# Designing a minibinder against a GNAT family acetyltransferase

The target is a GNAT family acetyltransferase from Arenicella xantha, or possibly one domain of it.

Target sequence: MMTWFTSDQQITSWGGPGFRFPLSIHSFKEDLKLSELDSFALTDQSNRLLGFGQCYERLSRCHLGRLVINPAHRGRGLIAQLMTQLITFGREKFDTNEVSLFVLNDNHSALSAYQNFGFSIEQYPEVLPLENCSYMLKTY

Its site includes an exposed strand around Ser39 to Thr43, a helix bearing Trp14, a stretch from Phe19 to Glu30, and a loop running from Arg66 to Arg76. The binder has 90 residues, with a short strand followed by three helices.

Starting binder sequence: SDVDVVEFEKLNEESYEELFESLNEELMEAIEKIIEVEESGEFSKEEVLELFKEAEELRDMFVTVFGNSDEGDRVFRQIRQFLVSLWKQQ

Computed backbone of the complex, before any changes:
């Protein structure tokens, strides 16, 4: 008798019809399009994802987007490390000393972290992408 | 003992796929934990709530990094429904 059960197959059997595991990257709508924007990760020695972020040009500024820190690794100063590295890259690539981001108004911990890093709330000259967010700027 | 090494990496298609597989392994670990809790027959509401938190955090990582997925939405909804069932067994 062939023993061919794997963790993936055992999990699929547990989930029953319509339960798919492992997830397919090709089912995610932004996988290849994200490679068109400068996207970066913080990883540990085991290649575990600690943080993710993007930078791109917006209003002639280095704009930081989609910032996230793996919740299992909070409290290690990783957000400051991530932002420092993204900003270094983006200021050179976009030839600017102005860095910007959006933050949801109810995300108080992120707002505090960005303010401690040196960002300040500024007026956004267009319609905000979400009604419940603020535009923040740091100038170097 | 050793200082934690944090690497900063610009992502390309290959490294992006490697991170996806790493998150799938974390999801596998989370599901295996849920199965173990259910098979034990002895669990608390607090244990189930922790499993909820872990599943939601993984979903948020997948969506933030890789965007939306109908497959992903279905899988995480099924996990959530199962955990609701466990929570009600208290």
């Amino acid at each position: 008798m062939m023993t061919w059960f794997t963790s993936d197959q055992q999990i699929t059997s547990w989930g029953g019809p319509g339960f798919r595991f492992p997830l397919s990257i090709h089912s995610f709508k932004e996988d290849l399009k994200l490679s068109e924007l400068d996207s970066f990760a913080l990883t540990d020695q085991s290649n575990r994802l600690l943080g993710f972020g993007q930078c791109y040009e917006r209003l002639s500024r280095c704009h930081l987007g989609r910032l996230v820190i793996n919740p299992a690794h909070r409290g290690r100063g990783l957000i400051a490390q991530l932002m420092t590295q993204l900003i270094t890259f983006g200021r050179e690539k976009f030839d600017t000393n102005e860095v910007s981001l959006f933050v949801l108004n109810d995300n108080h911990s992120a707002l505090s972290a960005y303010q401690n890093f040196g960002f300040s709330i500024e007026q956004y000259p267009e319609v905000l992408p979400l009604e419940n967010c603020s535009y923040m700027l740091k100038t170097y | 003992s050793d200082v934690d090494v944090v690497e900063f990496e610009k992502l390309n298609e290959e490294s992006y796929e490697e991170l996806f597989e790493s998150l799938n392994e974390e999801l596998m670990e989370a599901i295996e934990k849920i199965i173990e809790v259910e098979e034990s027959g002895e669990f608390s509401k607090e244990e189930v709530l922790e499993l909820f938190k872990e599943a939601e955090e993984l979903r948020d990582m997948f969506v933030t990094v890789f965007g939306n997925s109908d497959e992903g939405d279905r899988v995480f909804r099924q996990i959530r429904q199962f955990l609701v069932s466990l929570w009600k067994q208290q």

All structures and binding effects here come from computation, not measurement. Each design is compared with the baseline, the best design so far. Residues are the binder's unless marked as the target's.

## Design 1

Asn68 to Glu, Ile79 to Leu and Phe82 to Met are predicted to leave binding about unchanged. Loop residue 68 hydrogen-bonds to target Lys29 through its backbone, which Glu preserves. In the third helix, Leu79 keeps target Phe19 and adds target Trp14, which Met82 also covers. Hydrophobic contact apparently survives these swaps, but the baseline stays.

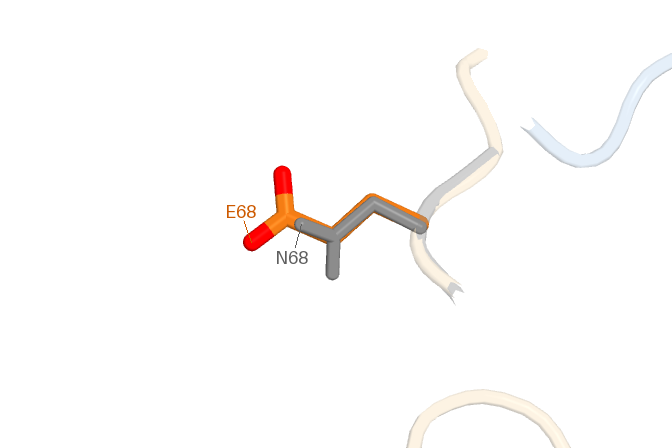
Asn68 to Glu, with the old side chain gray and the new one orange; target residues, blue in the close-ups, are too distant to appear here. The close-ups each come from a single predicted structure, whose polar contacts are dashed; the text follows the consensus of the predictions, so the two can differ.

## Design 2

Val3 to Gly and Glu9 to Val have no clear predicted effect and are not kept. Position 3 has no lasting target contact either way. Strand residue 9 still pairs with target Ala41 through its backbone, which may explain the tolerance.

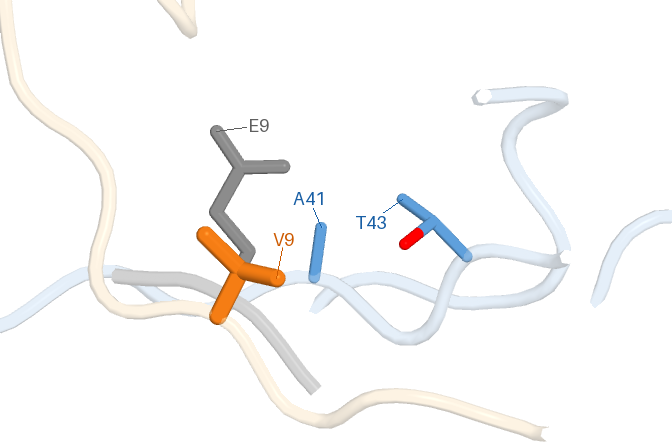
Glu9 to Val beside target Ala41 and Thr43.

## Design 3

Phe20 to Leu and Leu23 to Gly, both in the first helix, are predicted to diminish binding sharply. In the baseline, Phe20 lies against target Leu23, Ser24, Ile25 and Phe28, while the binder's Leu23 meets target Leu49. The edited binder cannot be placed reliably. Less hydrophobic bulk and a helix-loosening glycine could both contribute.

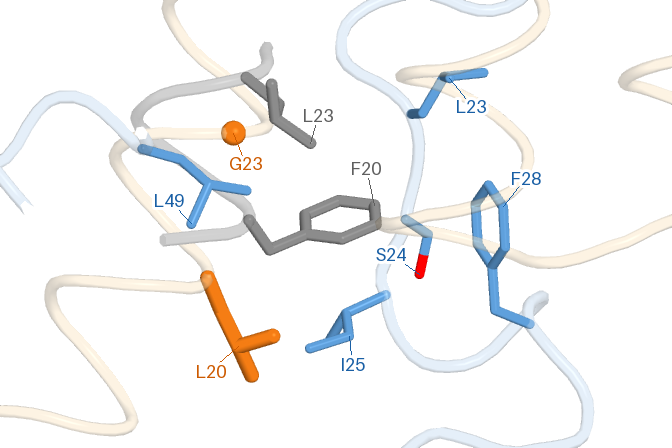
Phe20 to Leu and Leu23 to Gly, overlaid on the baseline pose near target Leu23, Ile25, Phe28 and Leu49.

## Design 4

With Phe62 to Val, Gly67 to Asp and Gln78 to Leu, the binder is predicted to bind far more weakly. No dependable arrangement emerges. Previously, Phe62 in the second helix rested on target Leu23 and Phe28, loop residue Gly67 grazed target Phe28 and Arg66, and Gln78 met target Phe19. Lost aromatic packing or lost loop flexibility may be responsible.

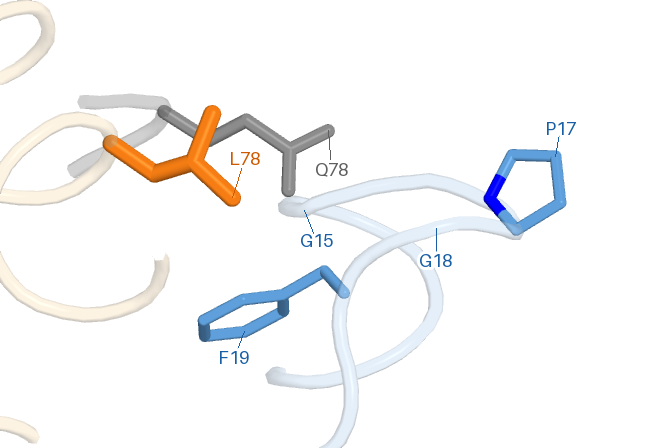
Gln78 to Leu near target Gly15, Pro17, Gly18 and Phe19.

## Design 5

Lys10 to Pro and Asn68 to Tyr are predicted to impair binding. Strand residue 10 still touches target Phe40 but loses its salt bridge to target Asp38, while Tyr68 keeps the backbone bond to target Lys29. The missing charge pair and proline's poor fit in strands are plausible causes, though neither edit is tested alone.

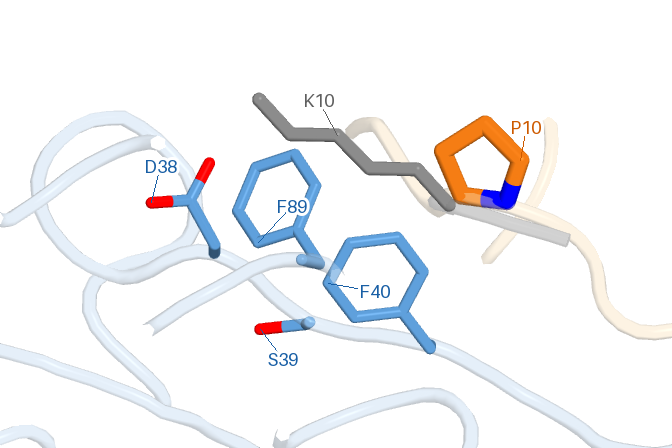
Lys10 to Pro beside target Asp38, Ser39 and Phe40.

## Design 6

Glu26 to Asp and Leu58 to Phe are predicted to boost binding. In the first helix, Glu26 merely lay against target Arg48, whereas Asp26 forms a salt bridge with it, perhaps because the shorter side chain positions its carboxylate better. Position 58, in the second helix, has no persistent target contact before or after, but could affect the binder's own packing. Both edits enter the baseline.

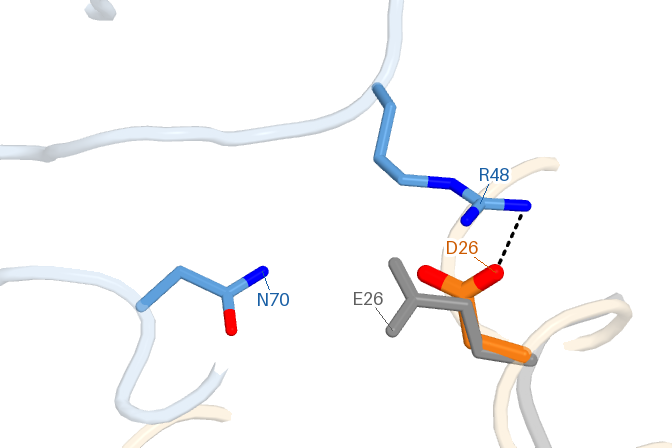
Glu26 to Asp with target Arg48 and Asn70.

## Design 7

Glu7 to Ile, Leu19 to Ala and Asn24 to Gln are predicted to stabilize the complex. Ile7 retains the backbone pairing with target Thr43, and its branched side chain suits a strand. In the first helix, Ala19 still reaches target Leu49. The longer Gln24 keeps its hydrogen bond to the backbone of target Leu23 and extends its packing to target Phe21. Their individual shares are unknown, and all three are carried forward.

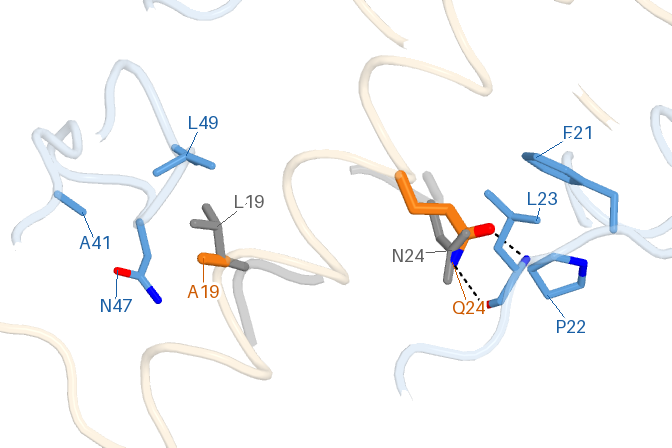
Asn24 to Gln and Leu19 to Ala, with target Phe21, Pro22, Leu23 and Leu49.

## Design 8

Phe20 to Val, Met28 to Ala and Val65 to Tyr are predicted to destabilize the complex severely. Val20 loses the ring's hold on the target surface from Leu23 to Phe28. Ala28 keeps target Phe21 but no longer reaches target Ser7, Asp8 or Ile11. Tyr65 adds target Leu32 to its contact with target Phe52, while neighboring Asn68 and Ser69 lose hydrogen bonds. As in design 3, shrinking Phe20 may matter.

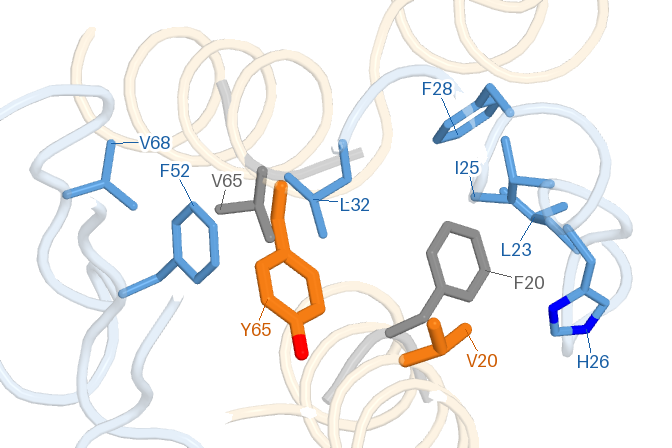
Val65 to Tyr and Phe20 to Val among target Leu23, Ile25, Phe28, Leu32 and Phe52.

## Design 9

Lys10 to Asp, Asp26 to Ile and Glu57 to Val are predicted to impair binding greatly. The original residues form salt bridges with target Asp38, Arg48 and Arg74, respectively, and the edited binder finds no convincing placement. All these charge pairs are removed at once, and Asp10 would probably repel target Asp38.

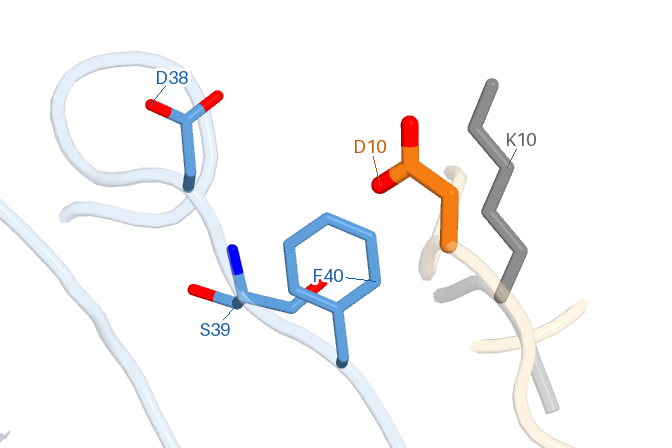
Lys10 to Asp near target Asp38, Ser39 and Phe40.

## Design 10

After Phe8 to Val, Ser22 to Glu and Gly72 to Ala, the binder is predicted to bind more weakly. Strand residue Val8 keeps target Phe40 and Gln85 and gains target Leu82, but loses target Leu42 and Leu86. Glu22 gives up serine's hydrogen bond to the backbone of target Leu49. Ala72 gains packing against target Leu23 and Phe28, which apparently does not compensate.

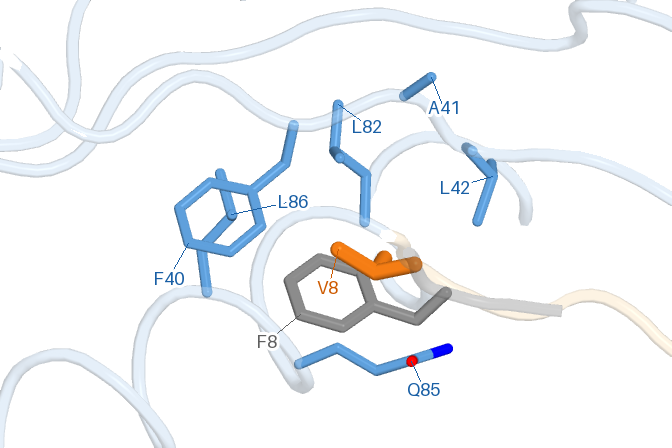
Phe8 to Val facing target Phe40, Leu42, Leu82, Gln85 and Leu86.

## Design 11

Val6 to Pro, Glu29 to Thr and Gly72 to Met are predicted to make little difference, so the baseline stands. Pro6, just before the strand, still covers target Leu42 and Leu50. Thr29 drops a salt bridge to target Arg48, and Met72 in the third helix settles against target Phe28. That bridge may be dispensable, or its loss may be offset.

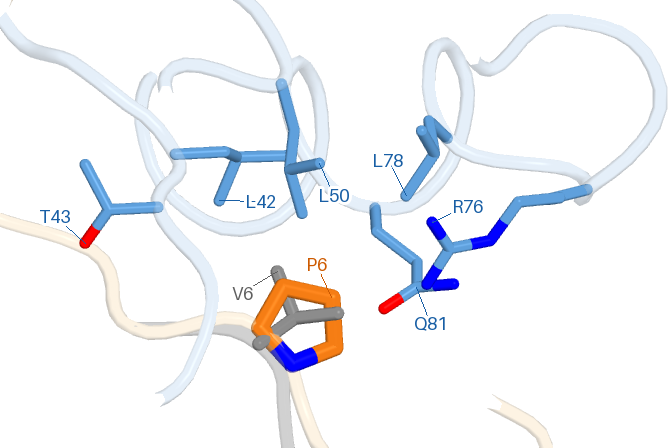
Val6 to Pro near target Leu42, Leu50, Leu78 and Gln81.

## Design 12

Ile35 to Phe and Glu57 to Leu leave predicted binding essentially level and are not adopted. Phe35, in the first helix, keeps target Trp14 and adds target Phe5. Leu57 stays against target Pro71 and Arg74 without the salt bridge, suggesting that this charge pair is not essential.

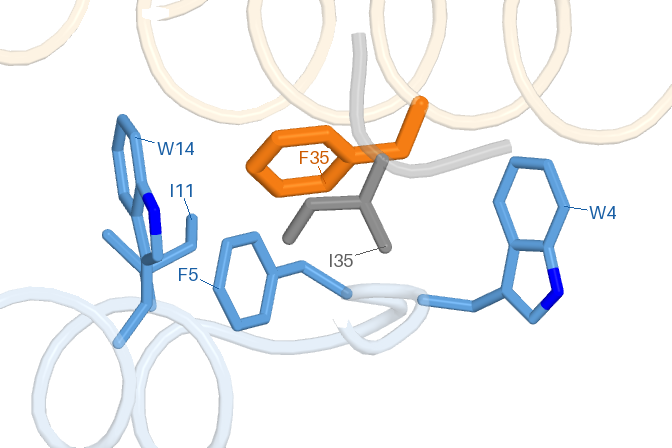
Ile35 to Phe with target Trp4, Phe5, Ile11 and Trp14.

## Design 13

Leu23 to Lys and Val65 to Ala are predicted to diminish binding drastically. The model cannot settle on a bound position. Baseline Leu23 only brushes target Leu49 and Asn70, so its contacts explain little, although it may support the binder's fold. Ala65 would offer less surface to target Phe52 than valine does.

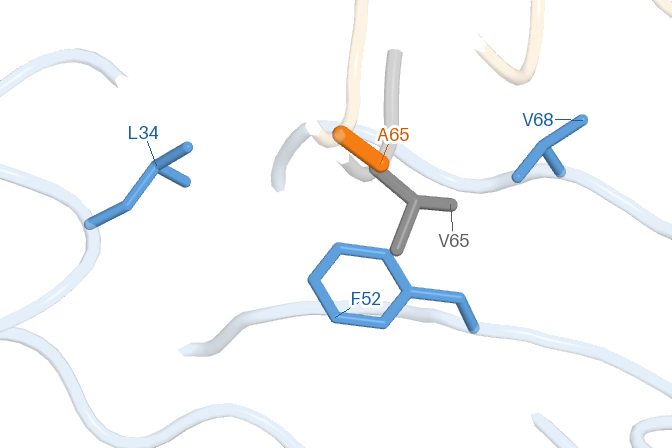
Val65 to Ala, overlaid on the baseline pose beside target Leu34, Phe52 and Val68.

## Design 14

Together, Glu29 to Lys, Thr64 to Phe and Phe66 to Leu are predicted to destabilize the complex markedly. Lys29 brings a positive charge near target Arg48. Phe64 still lies on target Arg66 and Val68 but loses a hydrogen bond to the former. Leu66 scarcely reaches target Phe28, and no longer engages target Ile25 or the backbone of target Glu30. Repulsion and looser packing may compound each other.

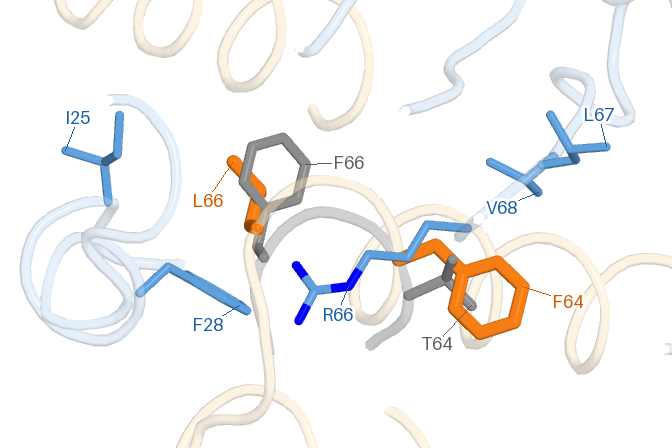
Thr64 to Phe and Phe66 to Leu near target Ile25, Phe28, Arg66 and Val68.

## Design 15

Ile35 to Ser, Phe66 to Trp and Ser69 to Asn are predicted to be roughly neutral, and the baseline remains. Ser35 largely withdraws from target Trp14. Trp66 loses the backbone bond to target Glu30 but still covers target Ile25 and Phe28, suggesting that another aromatic can serve here. Asn69 retains a hydrogen bond to target Ser27.

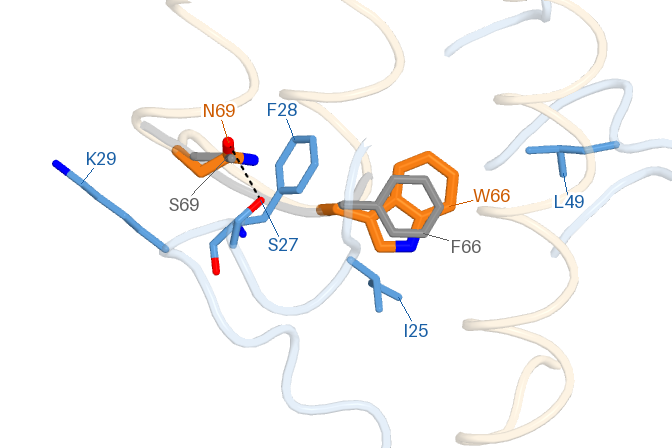
Phe66 to Trp and Ser69 to Asn with target Ile25, Ser27, Phe28 and Lys29.

## Design 16

Ala19 to Trp and Leu23 to Ile are predicted to impair binding substantially. Trp19 spreads from target Leu49 onto target Ala41 and Thr43, and Ile23 now rests on target Leu49. However, Met61 loses target Leu49 and Ile69, and Phe66 loses target Ile25. The added bulk may disturb how the second helix sits.

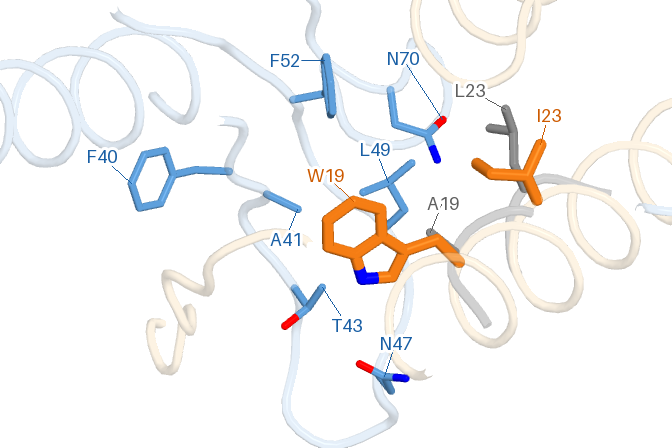
Ala19 to Trp and Leu23 to Ile around target Ala41, Thr43 and Leu49.

## Design 17

With Ile7 to Tyr and Lys53 to Asp, predicted binding hardly moves, and neither edit is kept. Tyr7 preserves the pairing with target Thr43 and adds contact with target Asp44 and Gln45. Asp53, in the second helix, removes a positive charge near target Arg74 without forming a lasting contact. These seemingly helpful changes bring no clear net gain.

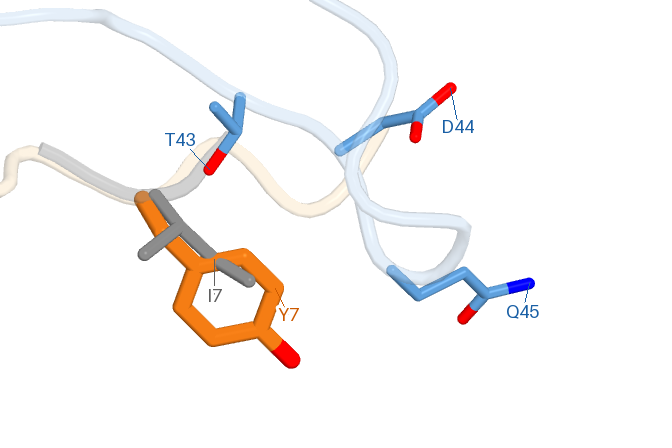
Ile7 to Tyr beside target Thr43, Asp44 and Gln45.

## Design 18

The binder carrying Ile7 to Ser and Gly67 to Tyr is predicted to bind much more weakly. Ser7 still pairs with target Thr43. Where glycine only skimmed the target, Tyr67 packs against and hydrogen-bonds to target Arg66. The binder shifts, and Val6, Gln24 and Phe66 lose hydrophobic contacts. With design 4, this suggests that the loop needs glycine's small size or flexibility, though Ser7 may contribute.

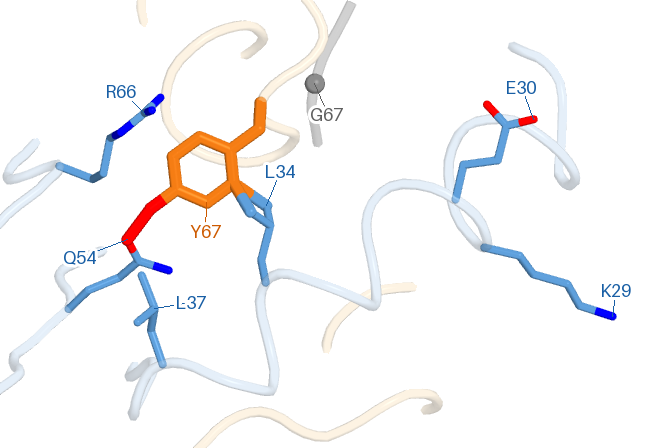
Gly67 to Tyr near target Lys29, Glu30 and Arg66.

## The resulting binder

Design 7 is the best overall, combining Glu7 to Ile, Leu19 to Ala, Asn24 to Gln, Glu26 to Asp and Leu58 to Phe. It is predicted to bind far more tightly than the starting binder, with a confidently modelled interface.

Final binder sequence: SDVDVVIFEKLNEESYEEAFESLQEDLMEAIEKIIEVEESGEFSKEEVLELFKEAEEFRDMFVTVFGNSDEGDRVFRQIRQFLVSLWKQQ

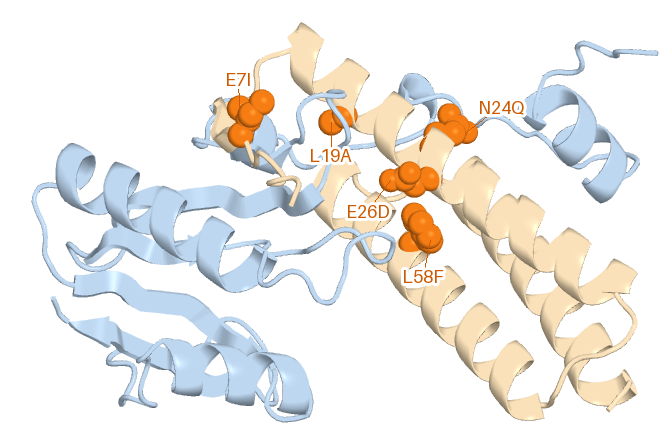
The final complex, with the target pale blue, the binder pale orange and the changed side chains as orange spheres.

## What this target wants

The predictions favor a binder strand paired with target Ser39 to Thr43. Positions 7 and 9 bond through their backbones and tolerate some variety, while Phe8 supplies hydrophobic bulk. Aromatics at 20, 62 and 66 cover the target patch formed by Leu23, Ile25 and Phe28, with Phe or Trp acceptable at 66. Gln24 and Met28 lie against target Phe21, and Val65 against target Phe52.

The favored charges are Lys10 opposite target Asp38 and Asp26 opposite target Arg48. Position 35 and the salt bridges from 29 and 57 appear more forgiving.

The predictions argue against shrinking the aromatics, placing like charges opposite target Asp38 or Arg48, putting a large ring at 19, or replacing Leu23, Val65 or Gly67. Because every design combines edits, these position-level preferences remain inferences.